The starting design is an antibody Fv modelled against ThiS from Actinomycetes, a sulfur carrier protein of thiamine biosynthesis.

Target sequence: MSRMQLVVNAVTADVDDAATIADVVRDLAGIAEPRGVAVALNGAVVPKASWAETRPADGDTIDVLTAVQGG

Starting design: VH: QVQLVQSGAEVKKPGSSVKVSCKASGYTFSLFPISWVRQAPGQGLEYLGIISPLLDRANYNEKFKGRVTITADKSTSTAYMELSSLRSEDTAVYYCARLSSLLLPGYYRVAVWGQGTMVTVSS VL: DVVMTQSPLSLPVTLGQPASISCRSSQSLLRSDGKNSLYWFQQRPGQSPRRLIYEASNRASGVPDRFSGSGSGTDFTLKISRVEAEDVGVYYCMQDLKGHETFGQGTKLEIK

Folding the sequences together gives this model.
């Protein structure tokens, strides 16, 4: 079984190496309906439309931000 | 104004535990991780661990992993650090701080330290 | 662990003269976005630390322009162009690569 380590909001987590940004938002951040949520991968914003098709690599840094309404 | 306010000084006996609180205000608590750092008298800064309130997940410096527990309560915007099995060498000022940053385009990172909590461990 | 090594550890300086503090890391702090995960903090006597420099070279809000940071990768420098009495304290470099912060030993700046 292949696992990778990510840094998500400054904390390390081990995930399936096939995990997508959508999986991180839902499963690690616990956000089922991501309204007003922004994601950066290694400092670059990942558009919500791209979350399900974007796979981070081992050691990548992901920032999940819940904007104050209207973000 | 982003602010971290810690609980007051404590005097403890060896073998006991201490739990320090860190109340955050002026920002969305769940968004930013909180680090815990200590400073023994006349010494440098030593990292203990970090928590992401959003993920409800903490990482620890391995030196302390068996003795330190870091938690967060999103409903009160408060982080906690508990250090067990206290020894005299644990005498230090304990800080909570927002040091690790999340970058958004157009935002500047803000680093904030709590005022510190003196913990004295003595017989 | 990323080891942060500062020099000098003690820095007596004549008022009005420049000061320079070196910080070296055991691993590169250069992130994939081209920025360095390196920060400088000042701790005045009896106070909590405060941030001076973020991402190696950017001054934090309210920090006088006599403070500057430079360097990339593993070698970093904090400079004070003209030391004032209020600059007395201990200066720390810190890295936060992958969320595990580590600090240099500190450099105690004193007016001689």
């Amino acid at each position: 079984m292949s696992r990778m380590q990510l840094v998500v909001n400054a904390v390390t987590a081990d995930v399936d190496d096939a995990a997508t940004i959508a999986d991180v938002v839902r499963d690690l951040a616990g956000i089922a309906e991501p309204r007003g949520v922004a994601v950066a991968l290694n400092g670059a914003v990942v558009p919500k439309a791209s979350w399900a098709e974007t796979r981070p690599a081992d050691g990548d840094t992901i920032d999940v931000l819940t904007a104050v309404q209207g973000g | 104004q982003v602010q971290l306010v810690q609980s007051g000084a404590e005097v403890k006996k060896p073998g006991s535990s201490v739990k320090v609180s860190c109340k955050a205000s002026g920002y969305t608590f769940s968004l930013f991780p909180i680090s815990w750092v200590r400073q023994a008298p006349g010494q440098g800064l030593e990292y203990l661990g970090i928590i992401s309130p959003l993920l409800d997940r903490a990482n620890y410096n391995e030196k302390f992993k068996g003795r330190v527990t870091i938690t967060a309560d999103k409903s009160t915007s408060t982080a906690y650090m508990e250090l067990s099995s206290l020894r005299s060498e644990d005498t230090a000022v304990y800080y909570c701080a927002r040091l690790s940053s999340l970058l958004l385009p157009g935002y500047y990172r803000v680093a904030v330290w709590g005022q510190g909590t003196m913990v004295t461990v003595s017989s | 662990d990323v080891v942060m090594t500062q020099s000098p550890l003690s820095l007596p300086v004549t008022l009005g003269q420049p000061a320079s503090i070196s910080c070296r890391s055991s691993q590169s702090l250069l992130r994939s976005d081209g920025k360095n995960s390196l920060y400088w903090f000042q701790q005045r006597p009896g106070q909590s630390p405060r941030r001076l420099i973020y991402e190696a070279s950017n001054r934090a809000s309210g920090v006088p322009d006599r403070f500057s940071g430079s360097g990339s990768g593993t070698d970093f420098t904090l400079k004070i162009s003209r030391v004032e009495a209020e600059d007395v304290g201990v200066y720390y470099c810190m890295q936060d690569l992958k969320g595990h912060e580590t600090f240099g030993q500190g450099t105690k700046l004193e007016i001689k």

Every interface here is generated by a model, and every effect on binding is predicted from it, not measured. Binder residues are marked VH or VL and numbered sequentially along each chain, not by an antibody scheme.

VH makes most of the contact. In CDR-H1, VH Leu31 rests on target Leu65 and VH Pro33 on target Ala10. In CDR-H2, VH Ser52, Leu55, Arg57 and Asn59 cover much of the target stretch from Val8 to Ala13, while VH Leu54 meets target Ala29 and Val64. In CDR-H3, VH Leu102 lies against target Asn9 and Asp63, and VH Leu104 against target Leu65. VL Lys98 reaches target Val7.

Each mutant carries one swap and is compared with the template, the best design so far.

## VL Lys98→Gln

VL Lys98, in CDR-L3, lies against target Val7. What does a neutral glutamine do there?

Prediction: Computed binding goes down sharply. The mutant has no reliable pose, so its contacts cannot show whether lysine's charge or its reach matters.

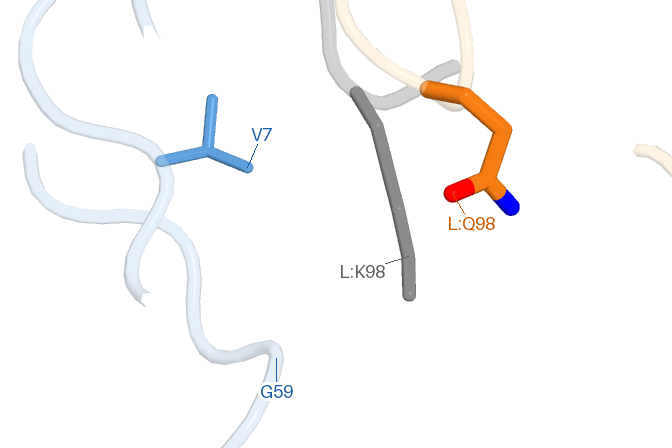
VL Lys98→Gln is laid onto the template's pose, with the old side chain gray, the new one orange, and target Val7 and Gly59 blue. Only one of the repeated predictions is pictured each time, with dashes for its possible hydrogen bonds; a bond that most other predictions lack is treated as absent in the text.

## VH Thr28→Leu

VH Thr28, in CDR-H1, only grazes target Val68. How does a larger, nonpolar leucine fare?

Prediction: There is a large decrease in predicted affinity, and the complex cannot be placed with confidence. The faint original contact does not explain the loss.

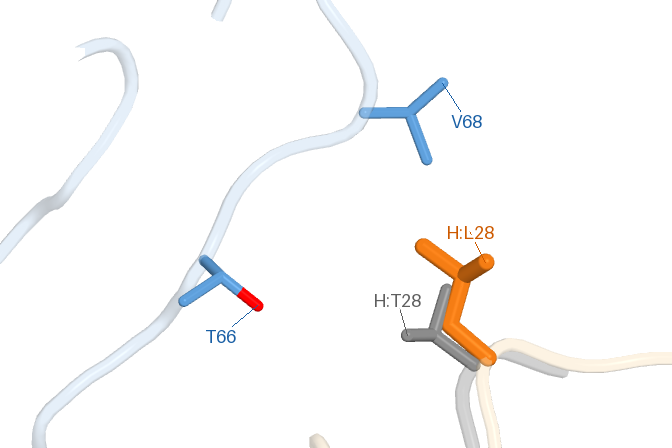
VH Thr28→Leu is laid onto the template's pose beside target Thr66 and Val68.

## VH Leu104→Ser

VH Leu104 rests on Leu65 in a target strand. What follows from a swap to small, polar serine?

Prediction: Computed binding goes up, and this mutant becomes the template. Serine just brushes target Asp63 and Leu65. VH Leu31 gains contact with target Thr66, while VL Lys98 loses its packing against target Val7. Leucine's branched shape may fit this spot poorly, so that removing it lets the loop settle.

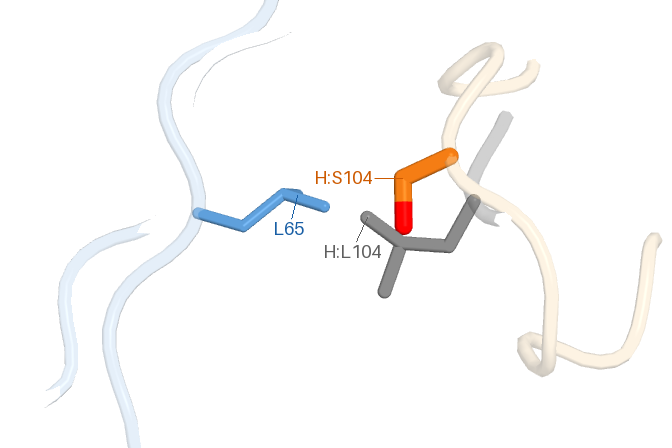
VH Leu104→Ser is shown with target Leu65.

## VH Leu31→Thr

VH Leu31 now covers target Leu65 and Thr66. What happens with the shorter threonine?

Prediction: Modelled affinity decreases. The binder sits differently, with threonine lightly touching target Val11 and Leu28. Leucine's nonpolar reach probably helps hold CDR-H1 over its original strand.

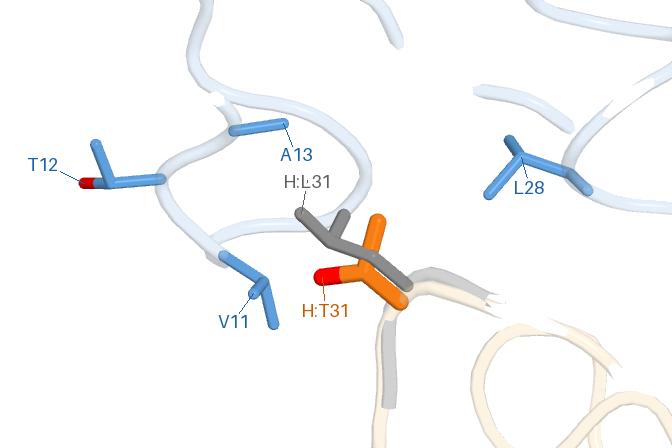
VH Leu31→Thr appears with target Val11, Thr12, Ala13 and Leu28, the template laid onto the new pose.

## VH Ser52→Tyr

VH Ser52 sits against target Val11. What is the effect of an aromatic ring here?

Prediction: Computed binding goes down. Tyrosine meets target Ala29 and Gly30 in a changed pose, which suggests that the original arrangement lacks room for it.

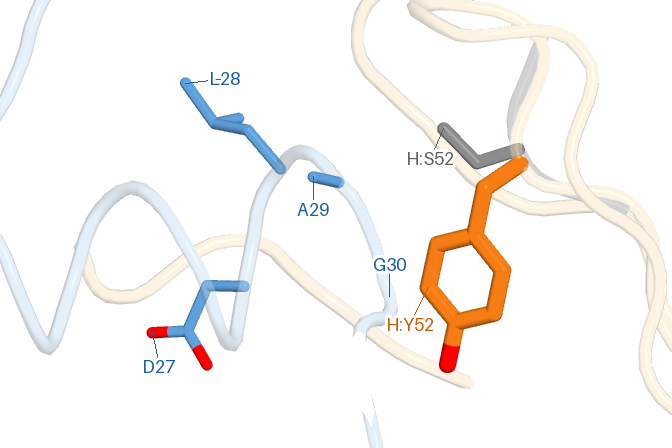
VH Ser52→Tyr appears with target Asp27, Leu28, Ala29 and Gly30, the template laid onto the new pose.

## VH Arg57→Trp

VH Arg57 lies across target Val11 and Ala13. How does tryptophan compare?

Prediction: Modelled affinity is about the same, and the template keeps arginine. The pose changes, placing tryptophan on target Ala29 and Ile31. One set of nonpolar contacts may simply replace another.

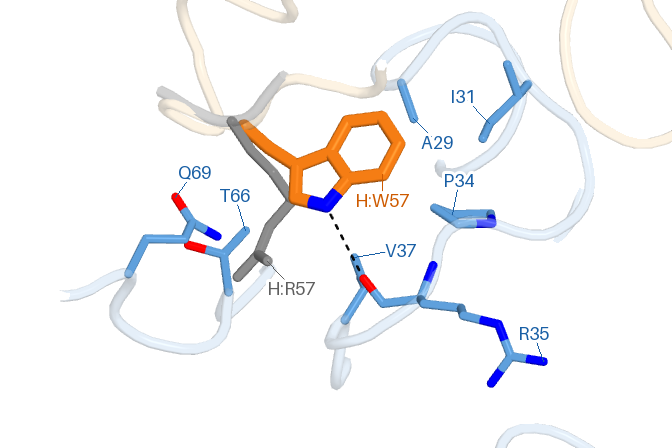
VH Arg57→Trp appears among target residues including Ala29, Ile31 and Pro34, the template laid onto the new pose.

## VH Ser52→Asn

What if VH Ser52, next to target Val11, stays polar but grows into asparagine?

Prediction: Computed binding goes down steeply, and no dependable pose emerges. Taken with the tyrosine mutant, this hints that the position needs a small side chain, though size alone does not explain why asparagine costs more.

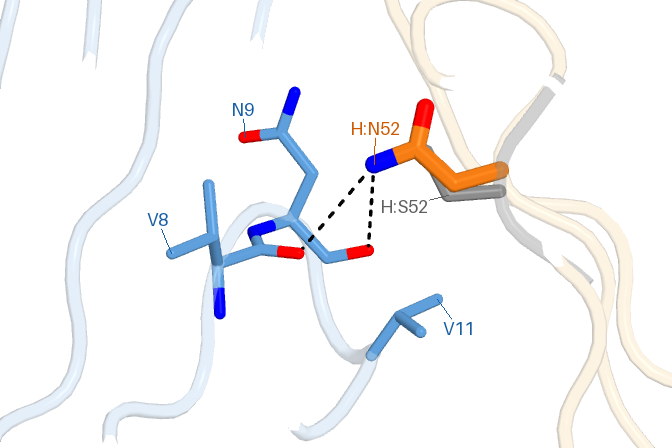
VH Ser52→Asn is shown with target Val8, Asn9 and Val11.

## VH Leu55→His

VH Leu55 nestles against target Val8 and Asn9. What does histidine's polar ring do in its place?

Prediction: The swap greatly decreases predicted affinity and leaves the pose uncertain. A flat ring is plausibly a poor substitute for leucine's aliphatic shape on this surface.

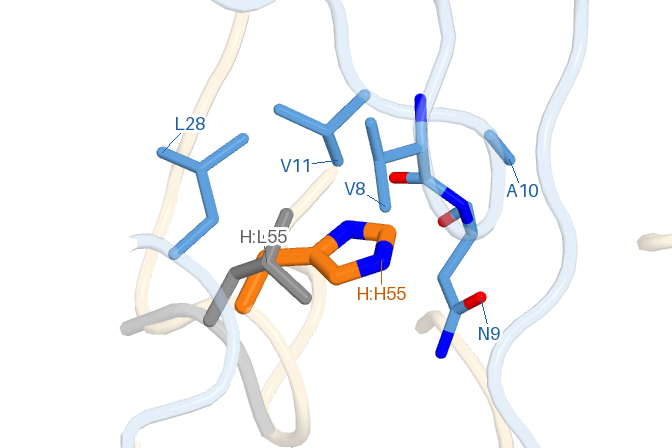
VH Leu55→His is laid onto the template's pose near target Val8, Asn9, Ala10, Val11 and Leu28.

## VH Leu103→Arg

VH Leu103, in CDR-H3, hydrogen-bonds to target Asp63 through its backbone. What comes of giving it a long, positive side chain?

Prediction: Modelled affinity increases, and arginine is carried forward in the template. It keeps the backbone bond and adds contact with target Thr61. Elsewhere, the backbone of VL Lys98 gains a hydrogen bond to target Thr12 as VH Asn59 loses one, and VH Leu31 and Leu54 ease off target Thr66 and Ala29, respectively. The gain likely reflects arginine's reach, perhaps helped by its charge near the acidic Asp63.

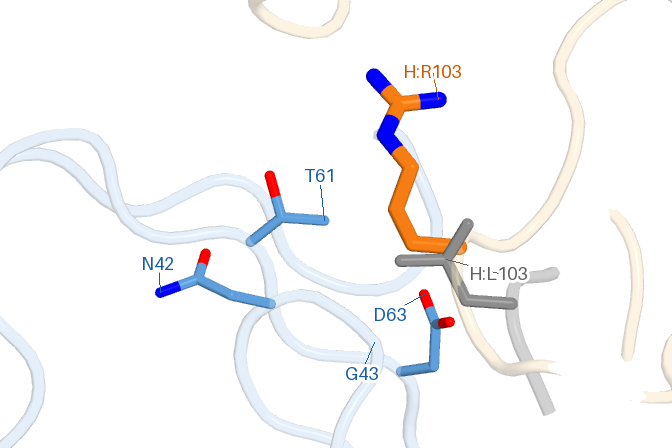
VH Leu103→Arg is shown with target Asn42, Gly43, Thr61 and Asp63.

## VH Ser104→Met

In this template, VH Ser104 hydrogen-bonds to target Asp63 through both backbone and side chain. How does methionine fare there?

Prediction: Computed binding goes up, making this mutant the template. Methionine retains the backbone bond and spreads over target Ala38, Val39, Ala40 and Leu65. VH Arg103 gains a hydrogen bond to target Thr61, and VH Pro105 meets target Val45. VH Asn59 recovers its bond to target Thr12, while VL Lys98 loses its own. A flexible, unbranched chain seems to fit a nonpolar patch that serine cannot fill and leucine reached only at its edge.

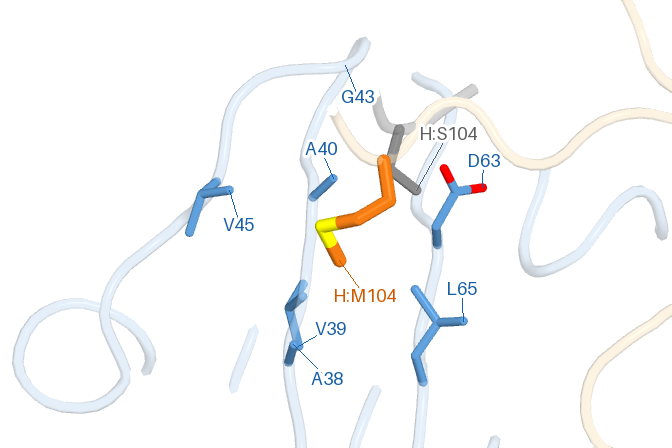
VH Ser104→Met is shown with target residues including Ala38, Val39, Ala40, Asp63 and Leu65.

## VH Leu55→Trp

VH Leu55 now touches Leu28 and Ala29 of the target's helix as well as its Val8 and Asn9. What does the much larger tryptophan do?

Prediction: Modelled affinity decreases sharply. Tryptophan hydrogen-bonds to the backbone of target Val8 and contacts target Val8, Val11, Ala13 and Leu28. The backbone of VH Leu31 gains a bond to target Asn9, but VH Arg57 loses target Ala13. The ring probably crowds its neighbour and, like histidine, fails to reproduce leucine's fit.

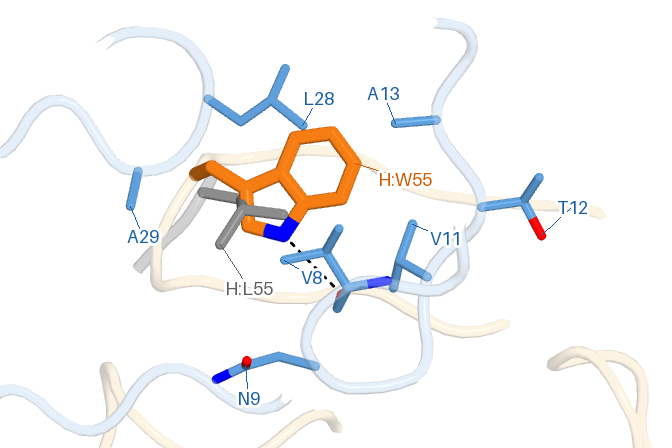
VH Leu55→Trp is shown with target residues including Val8, Val11, Ala13 and Leu28.

## VL Lys98→Thr

VL Lys98 now only skims target Val7, Thr12 and Gly59. What happens when threonine replaces it?

Prediction: Computed binding goes far down. The binder adopts another pose, where threonine grazes target Ile31. Glutamine and threonine both remove charge and length, so either property may matter, but lysine's light contacts do not account for the effect.

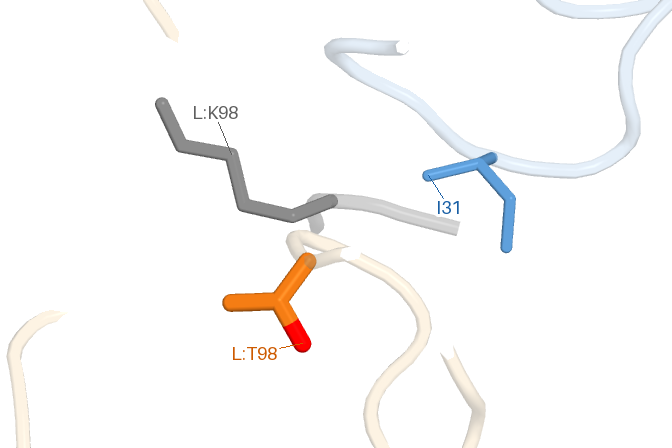
VL Lys98→Thr appears with target Ile31, the template laid onto the new pose.

## VH Arg103→Phe

VH Arg103 lies against target Thr61 and hydrogen-bonds to it, while its backbone bonds to target Asp63. How does phenylalanine compare?

Prediction: A large decrease in predicted affinity follows. Phenylalanine loses these interactions and keeps only a faint touch on target Asp63. Since leucine also trails arginine, this polar part of the strand appears to prefer a long hydrogen-bond donor.

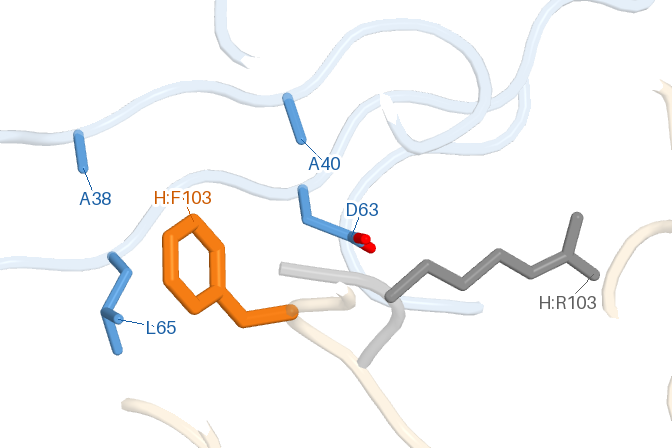
VH Arg103→Phe appears with target Ala38, Ala40, Asp63 and Leu65, the template laid onto the new pose.

## VH Val110→Asn

VH Val110, in CDR-H3, has no consistent contact with the target. What does a polar asparagine do here?

Prediction: Computed binding holds roughly steady, and the template stays. Asparagine makes no lasting contact either. VH Pro105 comes away from target Gly43 and Val45, which suggests that those contacts contribute little.

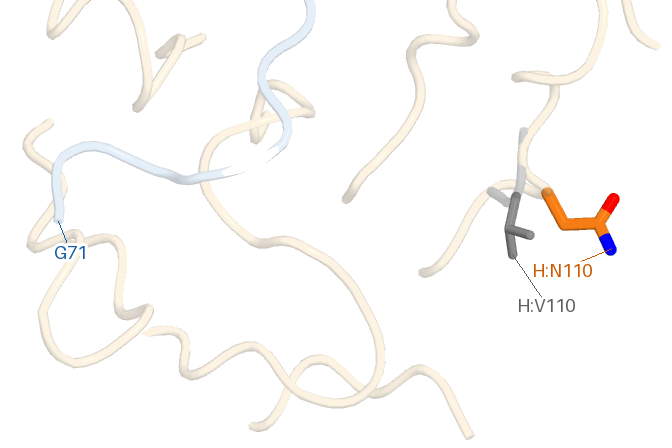
VH Val110→Asn is shown with target Gly71.

## VH Arg57→Lys

VH Arg57 still spans target Val11 and Ala13. What if lysine takes over?

Prediction: Modelled affinity is essentially unchanged, so arginine remains. Lysine covers the same residues, probably because both side chains offer a long hydrocarbon stem.

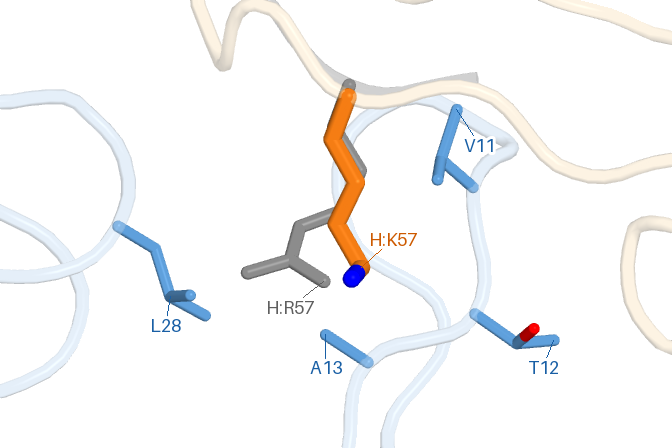
VH Arg57→Lys is shown with target Val11, Thr12, Ala13 and Leu28.

## VH Tyr108→Trp

VH Tyr108, in CDR-H3, makes no stable contact with the target. What is the effect of a larger ring?

Prediction: Computed binding stays about level, and the swap is not kept. Tryptophan also finds no regular partner on the target, which may be why it is tolerated.

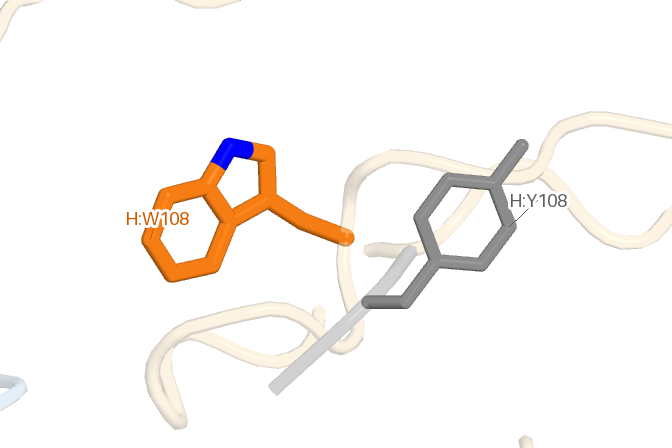
VH Tyr108→Trp is shown with the template laid onto the new pose and no target residue near enough to draw.

## VH Val110→Asp

VH Val110 has no persistent partner on the target. What does a negative charge do at this position?

Prediction: There is little change in predicted affinity, and valine is retained. Aspartate, like asparagine, forms no steady contact, consistent with a position outside the interface.

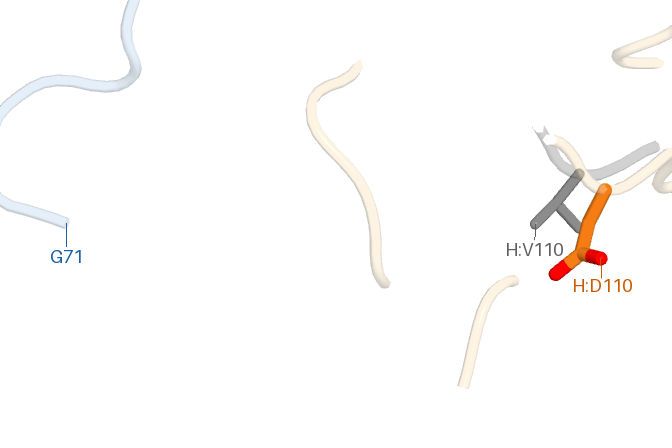
VH Val110→Asp is shown with target Gly71.

## Which design comes out best?

The best design carries VH Leu103→Arg and VH Leu104→Met, the latter reached by way of serine. Its predicted affinity is far above that of the start, and its interface is modelled with confidence.

Final design: VH: QVQLVQSGAEVKKPGSSVKVSCKASGYTFSLFPISWVRQAPGQGLEYLGIISPLLDRANYNEKFKGRVTITADKSTSTAYMELSSLRSEDTAVYYCARLSSLRMPGYYRVAVWGQGTMVTVSS VL: DVVMTQSPLSLPVTLGQPASISCRSSQSLLRSDGKNSLYWFQQRPGQSPRRLIYEASNRASGVPDRFSGSGSGTDFTLKISRVEAEDVGVYYCMQDLKGHETFGQGTKLEIK

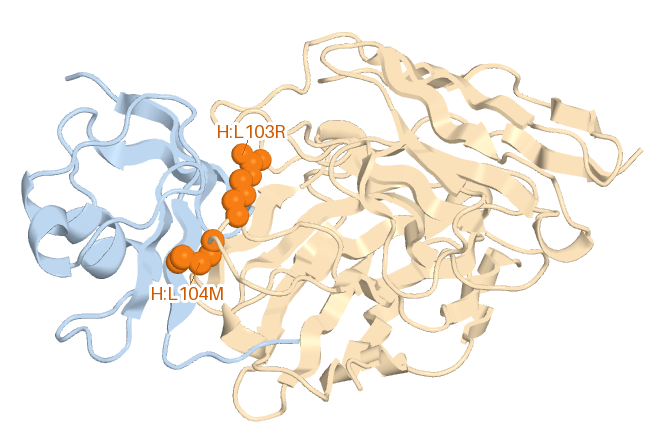
The final complex is shown with the target pale blue, the binder pale orange, and the side chains that differ from the start as orange spheres.

## What does this target want from a binder?

The predictions favor a CDR-H3 whose backbone hydrogen-bonds to target Asp63 and whose side chains match the surfaces nearby. That means a long, positive donor at VH 103 for target Thr61, and a flexible, unbranched nonpolar chain at VH 104 for target Ala38 to Ala40 and Leu65. VH Leu31, Leu102 and Tyr107 complete the cover of target Leu65.

Over target Val8 to Ala13 and the nearby helix, they favor a small residue at VH 52 and leucine at VH 55. VH Pro33, Leu54 and Asn59 also contribute contacts, though no swap tests them.

The swaps to avoid, by these predictions, are added bulk at VH 52, rings at VH 55, nonpolar residues at VH 103 and a shorter, polar one at VH 31. VL Lys98 and VH Thr28 are best kept despite their light contacts. VH 57, 108 and 110 tolerate the swaps tried, with no clear gain in computed binding.